Q: What is the target? Here are the starting sequences.

Target: MALAIQSTEISGDGGAGTISQINFAEGSQVKFIKNRVDELDEKNFWFKYSLIEGDGMMDKLENITYEVKLESTADGGSINKMTSTYHTKGDFVLTEEEIRAGKEKVLAMYKVGEAYLLQNPDAYA

Nanobody binder: EVQLVESGGGLVQAGESLRLSCAASGSTFFIDYTGWYRQPPGKQREGVAAIFLDGSTVYAESVKGRFAISKANAKNTVYLQMNSLRPEDTAVYYCKVLRLGRGYWGQGTQVTVSS

Structure prediction before any mutation:
Amino acid sequence: MALAIQSTEISGDGGAGTISQINFAEGSQVKFIKNRVDELDEKNFWFKYSLIEGDGMMDKLENITYEVKLESTADGGSINKMTSTYHTKGDFVLTEEEIRAGKEKVLAMYKVGEAYLLQNPDAYA
Amino acid sequence: EVQLVESGGGLVQAGESLRLSCAASGSTFFIDYTGWYRQPPGKQREGVAAIFLDGSTVYAESVKGRFAISKANAKNTVYLQMNSLRPEDTAVYYCKVLRLGRGYWGQGTQVTVSS
């Protein structure tokens, strides 16, 4: 798939209420996604953010909320434990295949984003 | 707000190794990206290696197999192990982190590799 990032935008200081938008190149199966930082709890190493808009992937979804908790490992590394909650519009019910396809699409976007960040020093200023 | 201090640069001969450190302080919880970049003399800054919150890594093709990025969370420090150094690795090396979609840069550390 020709999924490539064209540009990124951020509104806010990184705390709660911050909006981050990723715009994808022409021809991509997703035109853009928008995330919002919902809550940060520095004391407990925990935060929430939501995927609130996603052209081409939010037909049945109001949003997806992610809660991430950071834990240290014995080898000095870290792991994150992520819980996602899918909030559908109205009476929509997601099938198992729709959930799987959505997770695959999100994973593909993360992989493109990883390469984009290394290749674009000025991204997210 | 995050402050970054790079260290470990220096002058070495080709084939030798160096380990760079990027120590973060300030509001360091939830840094989800740490990347090493370098600016060779007379060239634009380029990406070298990055490590993500989940521990996944990515490398520039020119350093793959020679450099290794790792993280010590207890110290808020990310390391770049640079092995088999070549003169073309000569550059100012910069650390960049992202915290909640905001980028923060260190001041850089010079690495010079002589033949």

A: It is a plant protein with a Bet v I/major latex protein domain. The structures here are models, so every effect on binding is a prediction, not a measurement.

Q: Where is the site?

A: It spans a target helix bearing Glu114, Leu117 and Leu118, the tail from Asn120 to Ala125, strands bearing Ile10, Phe45, Phe47 and Asn80, and nearby loops. Both chains are numbered sequentially, without an antibody numbering scheme.

Q: Briefly, what is the predicted binding consequence of L100Y+R102Y?

A: A decline. In the starting binder's CDR3, Leu100 rests against target Gly14, while Arg102 touches target Ile10 and hydrogen-bonds to the backbone of Gly12. The mutant cannot be placed reliably, so its contacts are unknown. Two rigid rings may suit this spot poorly, but neither can be blamed individually.

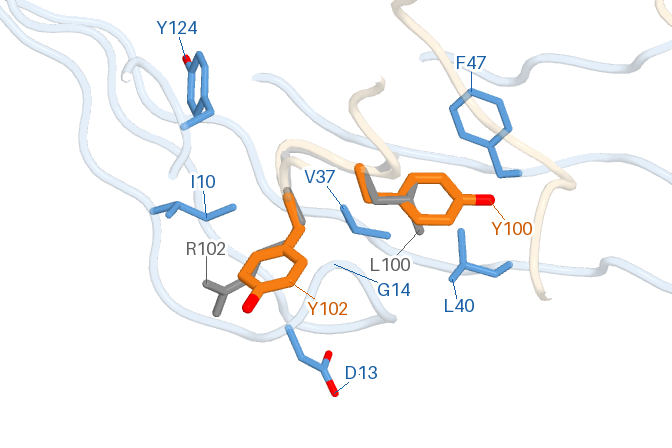
L100Y+R102Y near target Ile10, Asp13 and Gly14, with old side chains gray, new ones orange and target residues blue. The close-ups each come from a single predicted structure, whose polar contacts are dashed; the text goes by what most predictions agree on, which may be fewer bonds.

Q: Is F29L+G101R+G103T expected to be affinity-enhancing, affinity-reducing or affinity-neutral?

A: Strongly affinity-reducing, by prediction. Binder Phe29 in CDR1 lies against target Glu42 and Phe45. In CDR3, Gly101 grazes target Ile10 and Tyr124, and Gly103 forms a backbone-to-backbone hydrogen bond with Tyr124. The mutant has no dependable binding pose, which leaves the cause open.

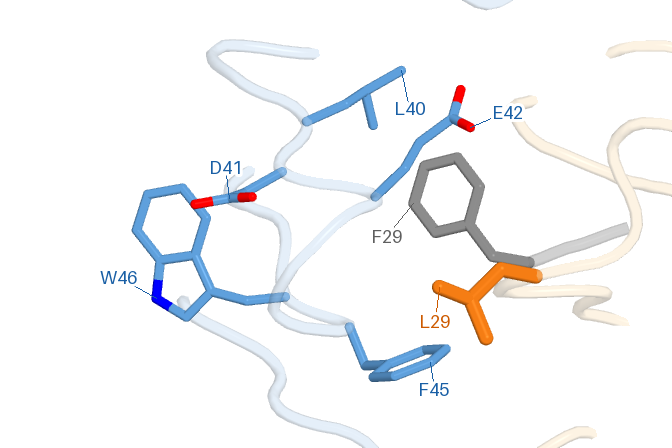
F29L, overlaid on the earlier design's pose, near target Glu42, Phe45 and Trp46.

Q: Predict the consequence of G103L for target engagement.

A: Probably much weaker engagement. Again the placement is uncertain, but here a single mutation is responsible. Glycine has no side chain and can adopt unusual backbone angles, which may be what lets this part of CDR3 bond to the backbone of target Tyr124.

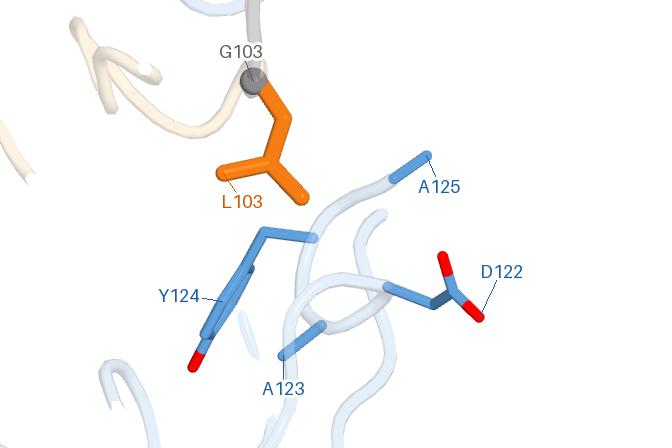
G103L, overlaid on the earlier design's pose, beside target Asp122, Ala123, Tyr124 and Ala125.

Q: What happens to predicted affinity when F30S+R102Y+G103A is introduced?

A: It falls sharply in the prediction, with no trustworthy pose. The binder gives up the CDR1 ring that meets target Phe47, the arginine that bonds to target Gly12, and Gly103. Threonine, leucine and alanine at 103 all accompany large losses, consistent with a need for glycine, though only leucine appears alone.

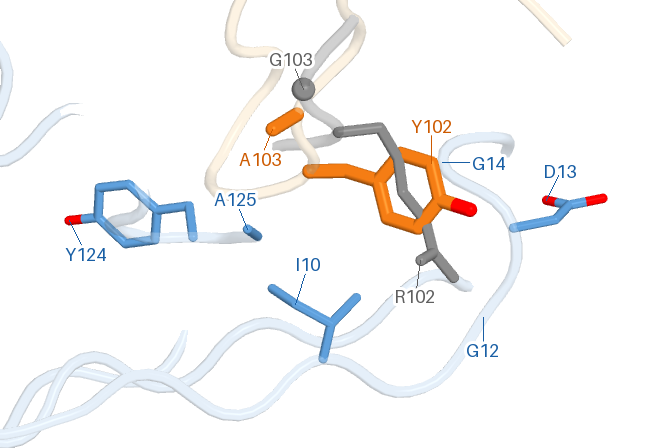
R102Y+G103A near target Ile10, Gly12 and Tyr124.

Q: Is F30I+Y33K+L98S predicted to improve binding, or is it a liability?

A: It's a major predicted liability. Binder Phe30 contacts target Phe47, Tyr33 in CDR1 contacts target Leu117, and Leu98 in CDR3 contacts both Leu117 and Tyr124. A smaller side chain, a charge and a short polar group plausibly cover these hydrophobic surfaces less well, but the mutant's pose is too uncertain to tell. The starting design remains the best so far.

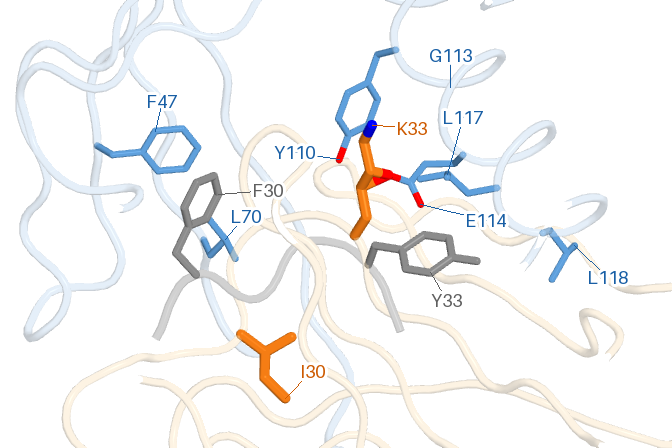
F30I+Y33K near target Phe47, Glu114 and Leu117.

Q: Sum up the predicted effect of F29L+G101Y on binding.

A: A large improvement. Where binder Gly101 only brushed the target, tyrosine settles against Ile10, Ser20, Val37 and Tyr124, apparently filling an unused, largely nonpolar space. Binder Leu29 retains target Glu42 and Phe45 and adds Leu70, while neighbouring Phe30 gains target Phe45, Trp46 and Leu70. Either mutation could contribute, and both carry forward in the new best design so far.

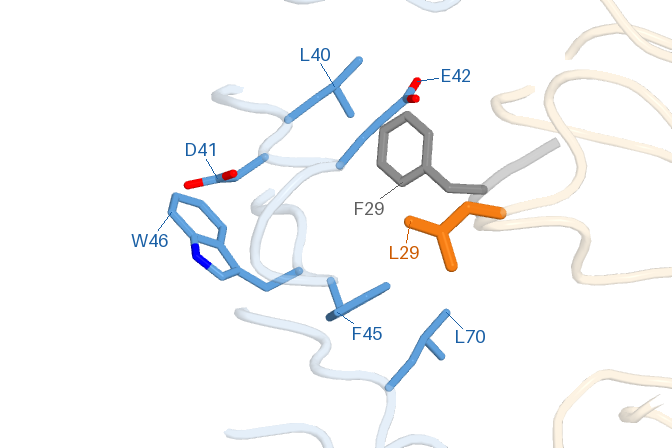
F29L near target Glu42, Phe45 and Leu70.

Q: How would you categorise L53Y+R99Y for predicted affinity?

A: Affinity-reducing, in the model. At position 53 in CDR2, tyrosine touches target Asn80 just as leucine does. In CDR3, Arg99's salt bridge with target Glu42 gives way to a tyrosine hydrogen bond. Binder Leu29 also loses target Glu42, and binder Arg102 loses target Asp13. The lost charge pairing is a plausible cause, though it is not isolated.

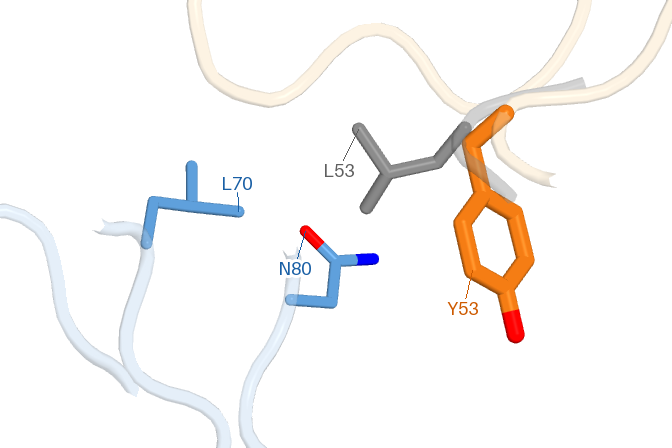
L53Y beside target Leu70 and Asn80.

Q: What should G55D do to target engagement?

A: Probably nothing appreciable. Neither glycine nor aspartate at this CDR2 position makes lasting contact with the target, so the new charge seems to have no partner. The mutant is not adopted.

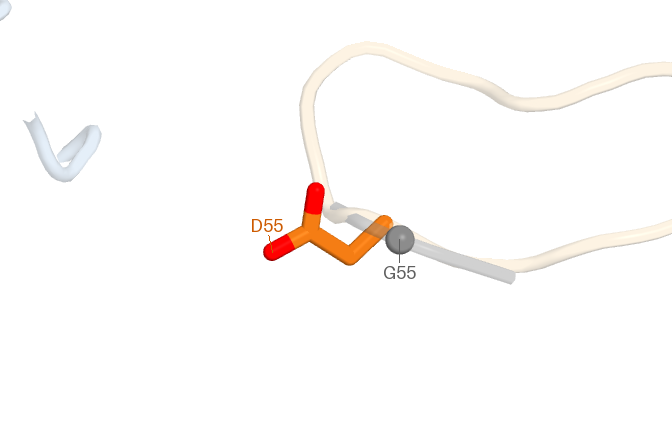
G55D, with no target residue near enough to be drawn.

Q: What becomes of modelled affinity with D54F+G55D+L98I?

A: Modelled affinity rises. Binder Asp54 in CDR2 sits near target Glu114, where like charges can repel. Phenylalanine removes that charge and lies against target Val68, Asn80, Lys81 and Met82. Asp55 still has no steady contact, and Ile98 keeps target Leu117 but loses Tyr124.

Elsewhere, binder Leu53 gains a backbone hydrogen bond to target Asn80. Binder Phe30 trades target Phe45 and Leu70 for Leu40, and Leu29 also leaves Leu70. G55D is neutral alone and the contacts suggest D54F, but its effect cannot be separated from that of L98I. All three enter the best design so far.

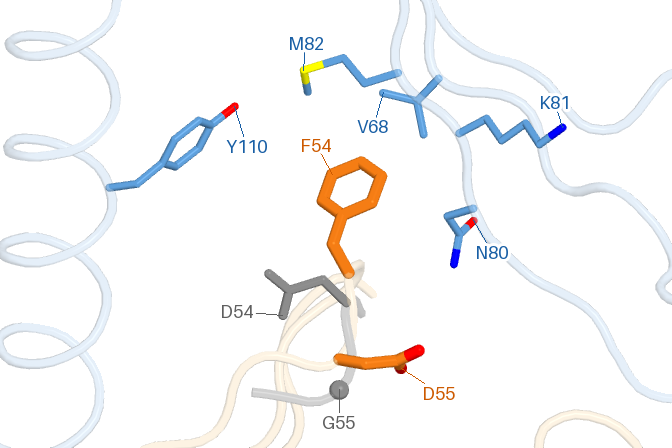
D54F+G55D near target Val68, Asn80, Lys81 and Met82.

Q: Should Y33N+F52Y help binding or hinder it?

A: It is predicted to hinder binding. The short, polar Asn33 scarcely reaches target Leu117, which tyrosine covers. In CDR2, Tyr52 keeps phenylalanine's contact with target Glu114, adds a hydrogen bond to its backbone and touches Leu117. Binder Ile98 reaches target Tyr124, Phe30 shifts from target Leu40 to Phe45 and Leu70, and Leu29 loses target Glu42 and Phe45. The gains may not make up for the lost hydrophobic cover.

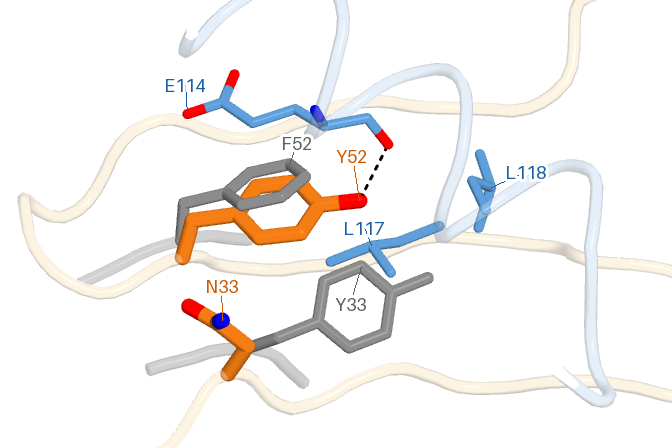
Y33N+F52Y beside target Glu114, Leu117 and Leu118.

Q: In a word or two, what is the computed binding consequence of T28I?

A: Essentially none. Neither threonine nor isoleucine at this CDR1 position engages the target steadily, so the added hydrophobicity seems to go unused. Thr28 stays.

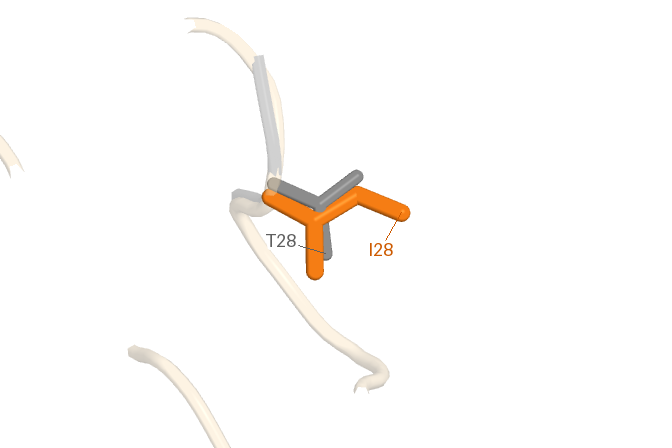
T28I, with no target residue close enough to show.

Q: Would you class Y33M as enhancing, reducing or neutral for predicted affinity?

A: Affinity-enhancing, by prediction. Methionine contacts target Leu117 as tyrosine does, so that contact alone does not explain the gain. Binder Phe30 adds target Asp41 and Phe45, and binder Ile98 reaches target Tyr124. A flexible, nonpolar side chain may cover Leu117 while letting the neighbouring loops settle better. This becomes the best design so far.

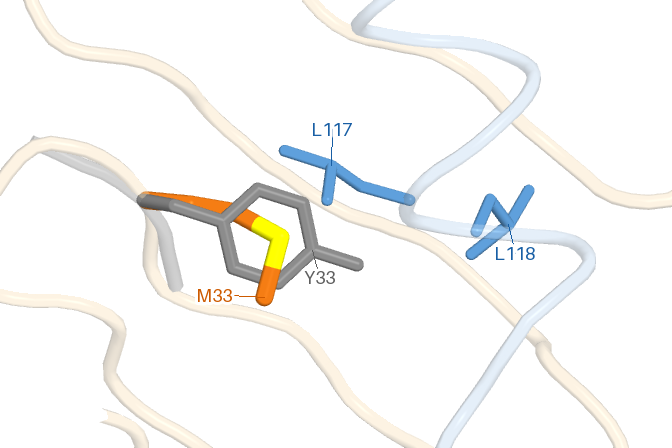
Y33M beside target Leu117 and Leu118.

Q: Predict how F30G+Y101G affects target engagement.

A: Probably far weaker engagement. Binder Phe30 nestles among target Asp41, Glu42, Phe45, Trp46 and Phe47, whereas glycine only skims Phe47. Binder Tyr101 lies against target Ile10, Thr18, Ser20 and Tyr124, where glycine leaves only glancing contact. Binder Asn73 also loses its hydrogen bond to the backbone of target Ser78.

Binder Leu29 picks up target Trp46 and Phe47, and Leu53 picks up target Val68, apparently without compensating. The rings look like anchors, although removing them together hides each one's share.

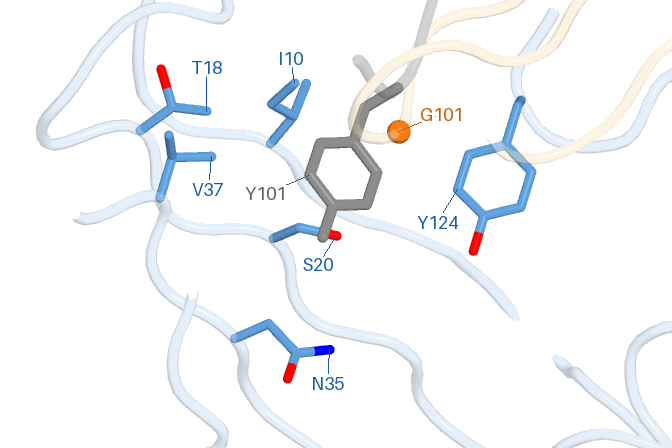
Y101G near target Ile10, Thr18, Ser20 and Tyr124.

Q: What happens to expected affinity on introducing T34S?

A: It holds about steady in the prediction. This CDR1 position has no persistent target contact with either residue, so dropping a methyl group seems to matter little. Thr34 is retained.

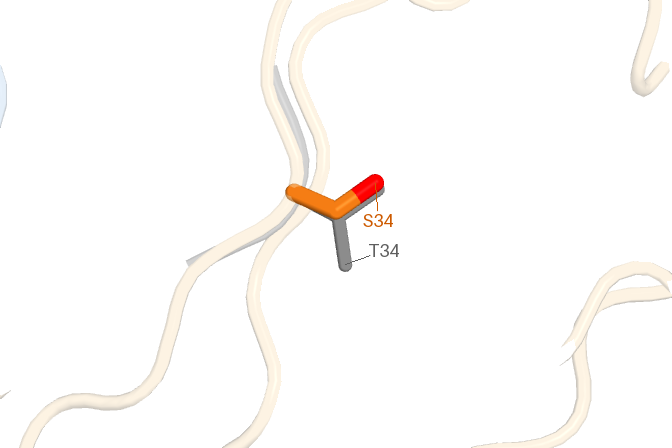
T34S, with no target residue within drawing range.

Q: Is A50Y a predicted asset to binding or a liability?

A: A predicted liability. Binder Ala50 in CDR2 lightly touches target Leu118, and tyrosine makes fuller contact. However, framework Tyr37 loses its hydrogen bond to the backbone of target Leu117, and binder Phe30 moves from target Asp41 and Glu42 toward Val68, Lys69 and Asn80. The bulk may shift the binder, costing more than the new contact supplies.

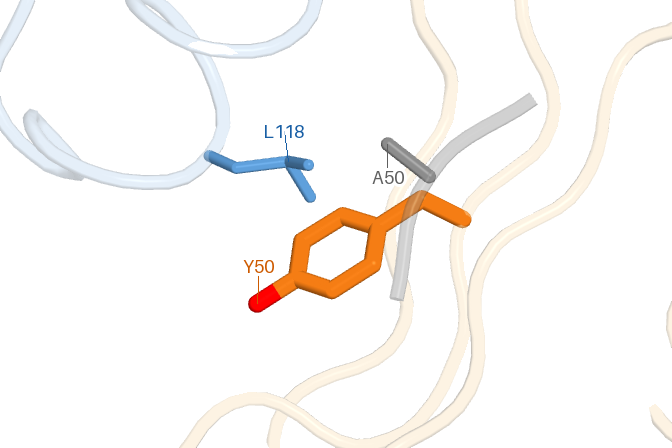
A50Y beside target Leu118.

Q: Briefly describe the predicted binding consequence of M33V+F52R+F54Y.

A: A steep decline. Binder Val33 still meets target Leu117. Arg52 keeps contact with target Glu114, touches Tyr110 and hydrogen-bonds to its backbone, but no salt bridge appears. Tyr54 keeps target Asn80 and Met82 while losing Val68, and binder Leu53 loses its backbone bond to Asn80. Binder Phe30 gains target Leu70, and Val58 gains target Glu114. More polar side chains may unsettle CDR2, but the contacts do not fully explain so large a drop.

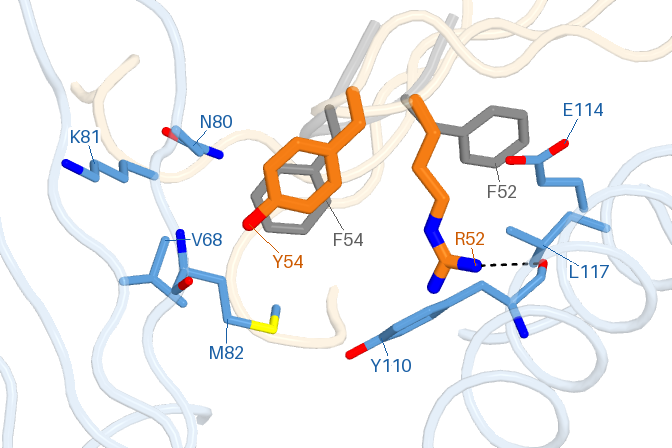
F52R+F54Y near target Val68, Asn80, Met82, Tyr110 and Glu114.

Q: Which design is best overall?

A: The one carrying F29L+Y33M+D54F+G55D+L98I+G101Y. It is predicted to bind far better than the start, with a confidently modelled interface.

Final sequence: EVQLVESGGGLVQAGESLRLSCAASGSTLFIDMTGWYRQPPGKQREGVAAIFLFDSTVYAESVKGRFAISKANAKNTVYLQMNSLRPEDTAVYYCKVIRLYRGYWGQGTQVTVSS

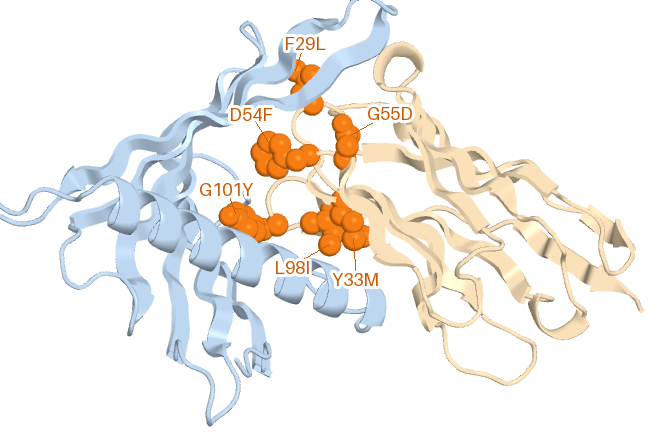
The whole final complex, with the target pale blue, the binder pale orange and side chains that differ from the start as orange spheres.

Q: What does this target want from a binder?

A: The predictions favor hydrophobic cover over several patches. That means binder Phe30, flanked by Leu29, around target Phe45 and Phe47; Tyr101 between target Ile10 and Tyr124; and Phe54 against target Val68 and Met82, in place of an acid near Glu114. Over target Leu117 they favor methionine at 33, alongside a nonpolar residue at 98. Of these substitutions, only Y33M is supported in isolation.

They also favor keeping the polar links: binder Arg99 to target Glu42, Tyr37 to the backbone of target Leu117, and Gly103 to the backbone of target Tyr124. Framework Trp105 and CDR3 Lys96 further hold the target's tail in the model.

They argue against a side chain at binder position 103 and a bulky ring at 50. Less certainly, because those mutations come in combination, they disfavor shrinking 30 or 101, making 33, 52 or 54 more polar, and placing tyrosines at 100 and 102. The mutations at 28, 34 and 55, which lack steady target contact, make little predicted difference.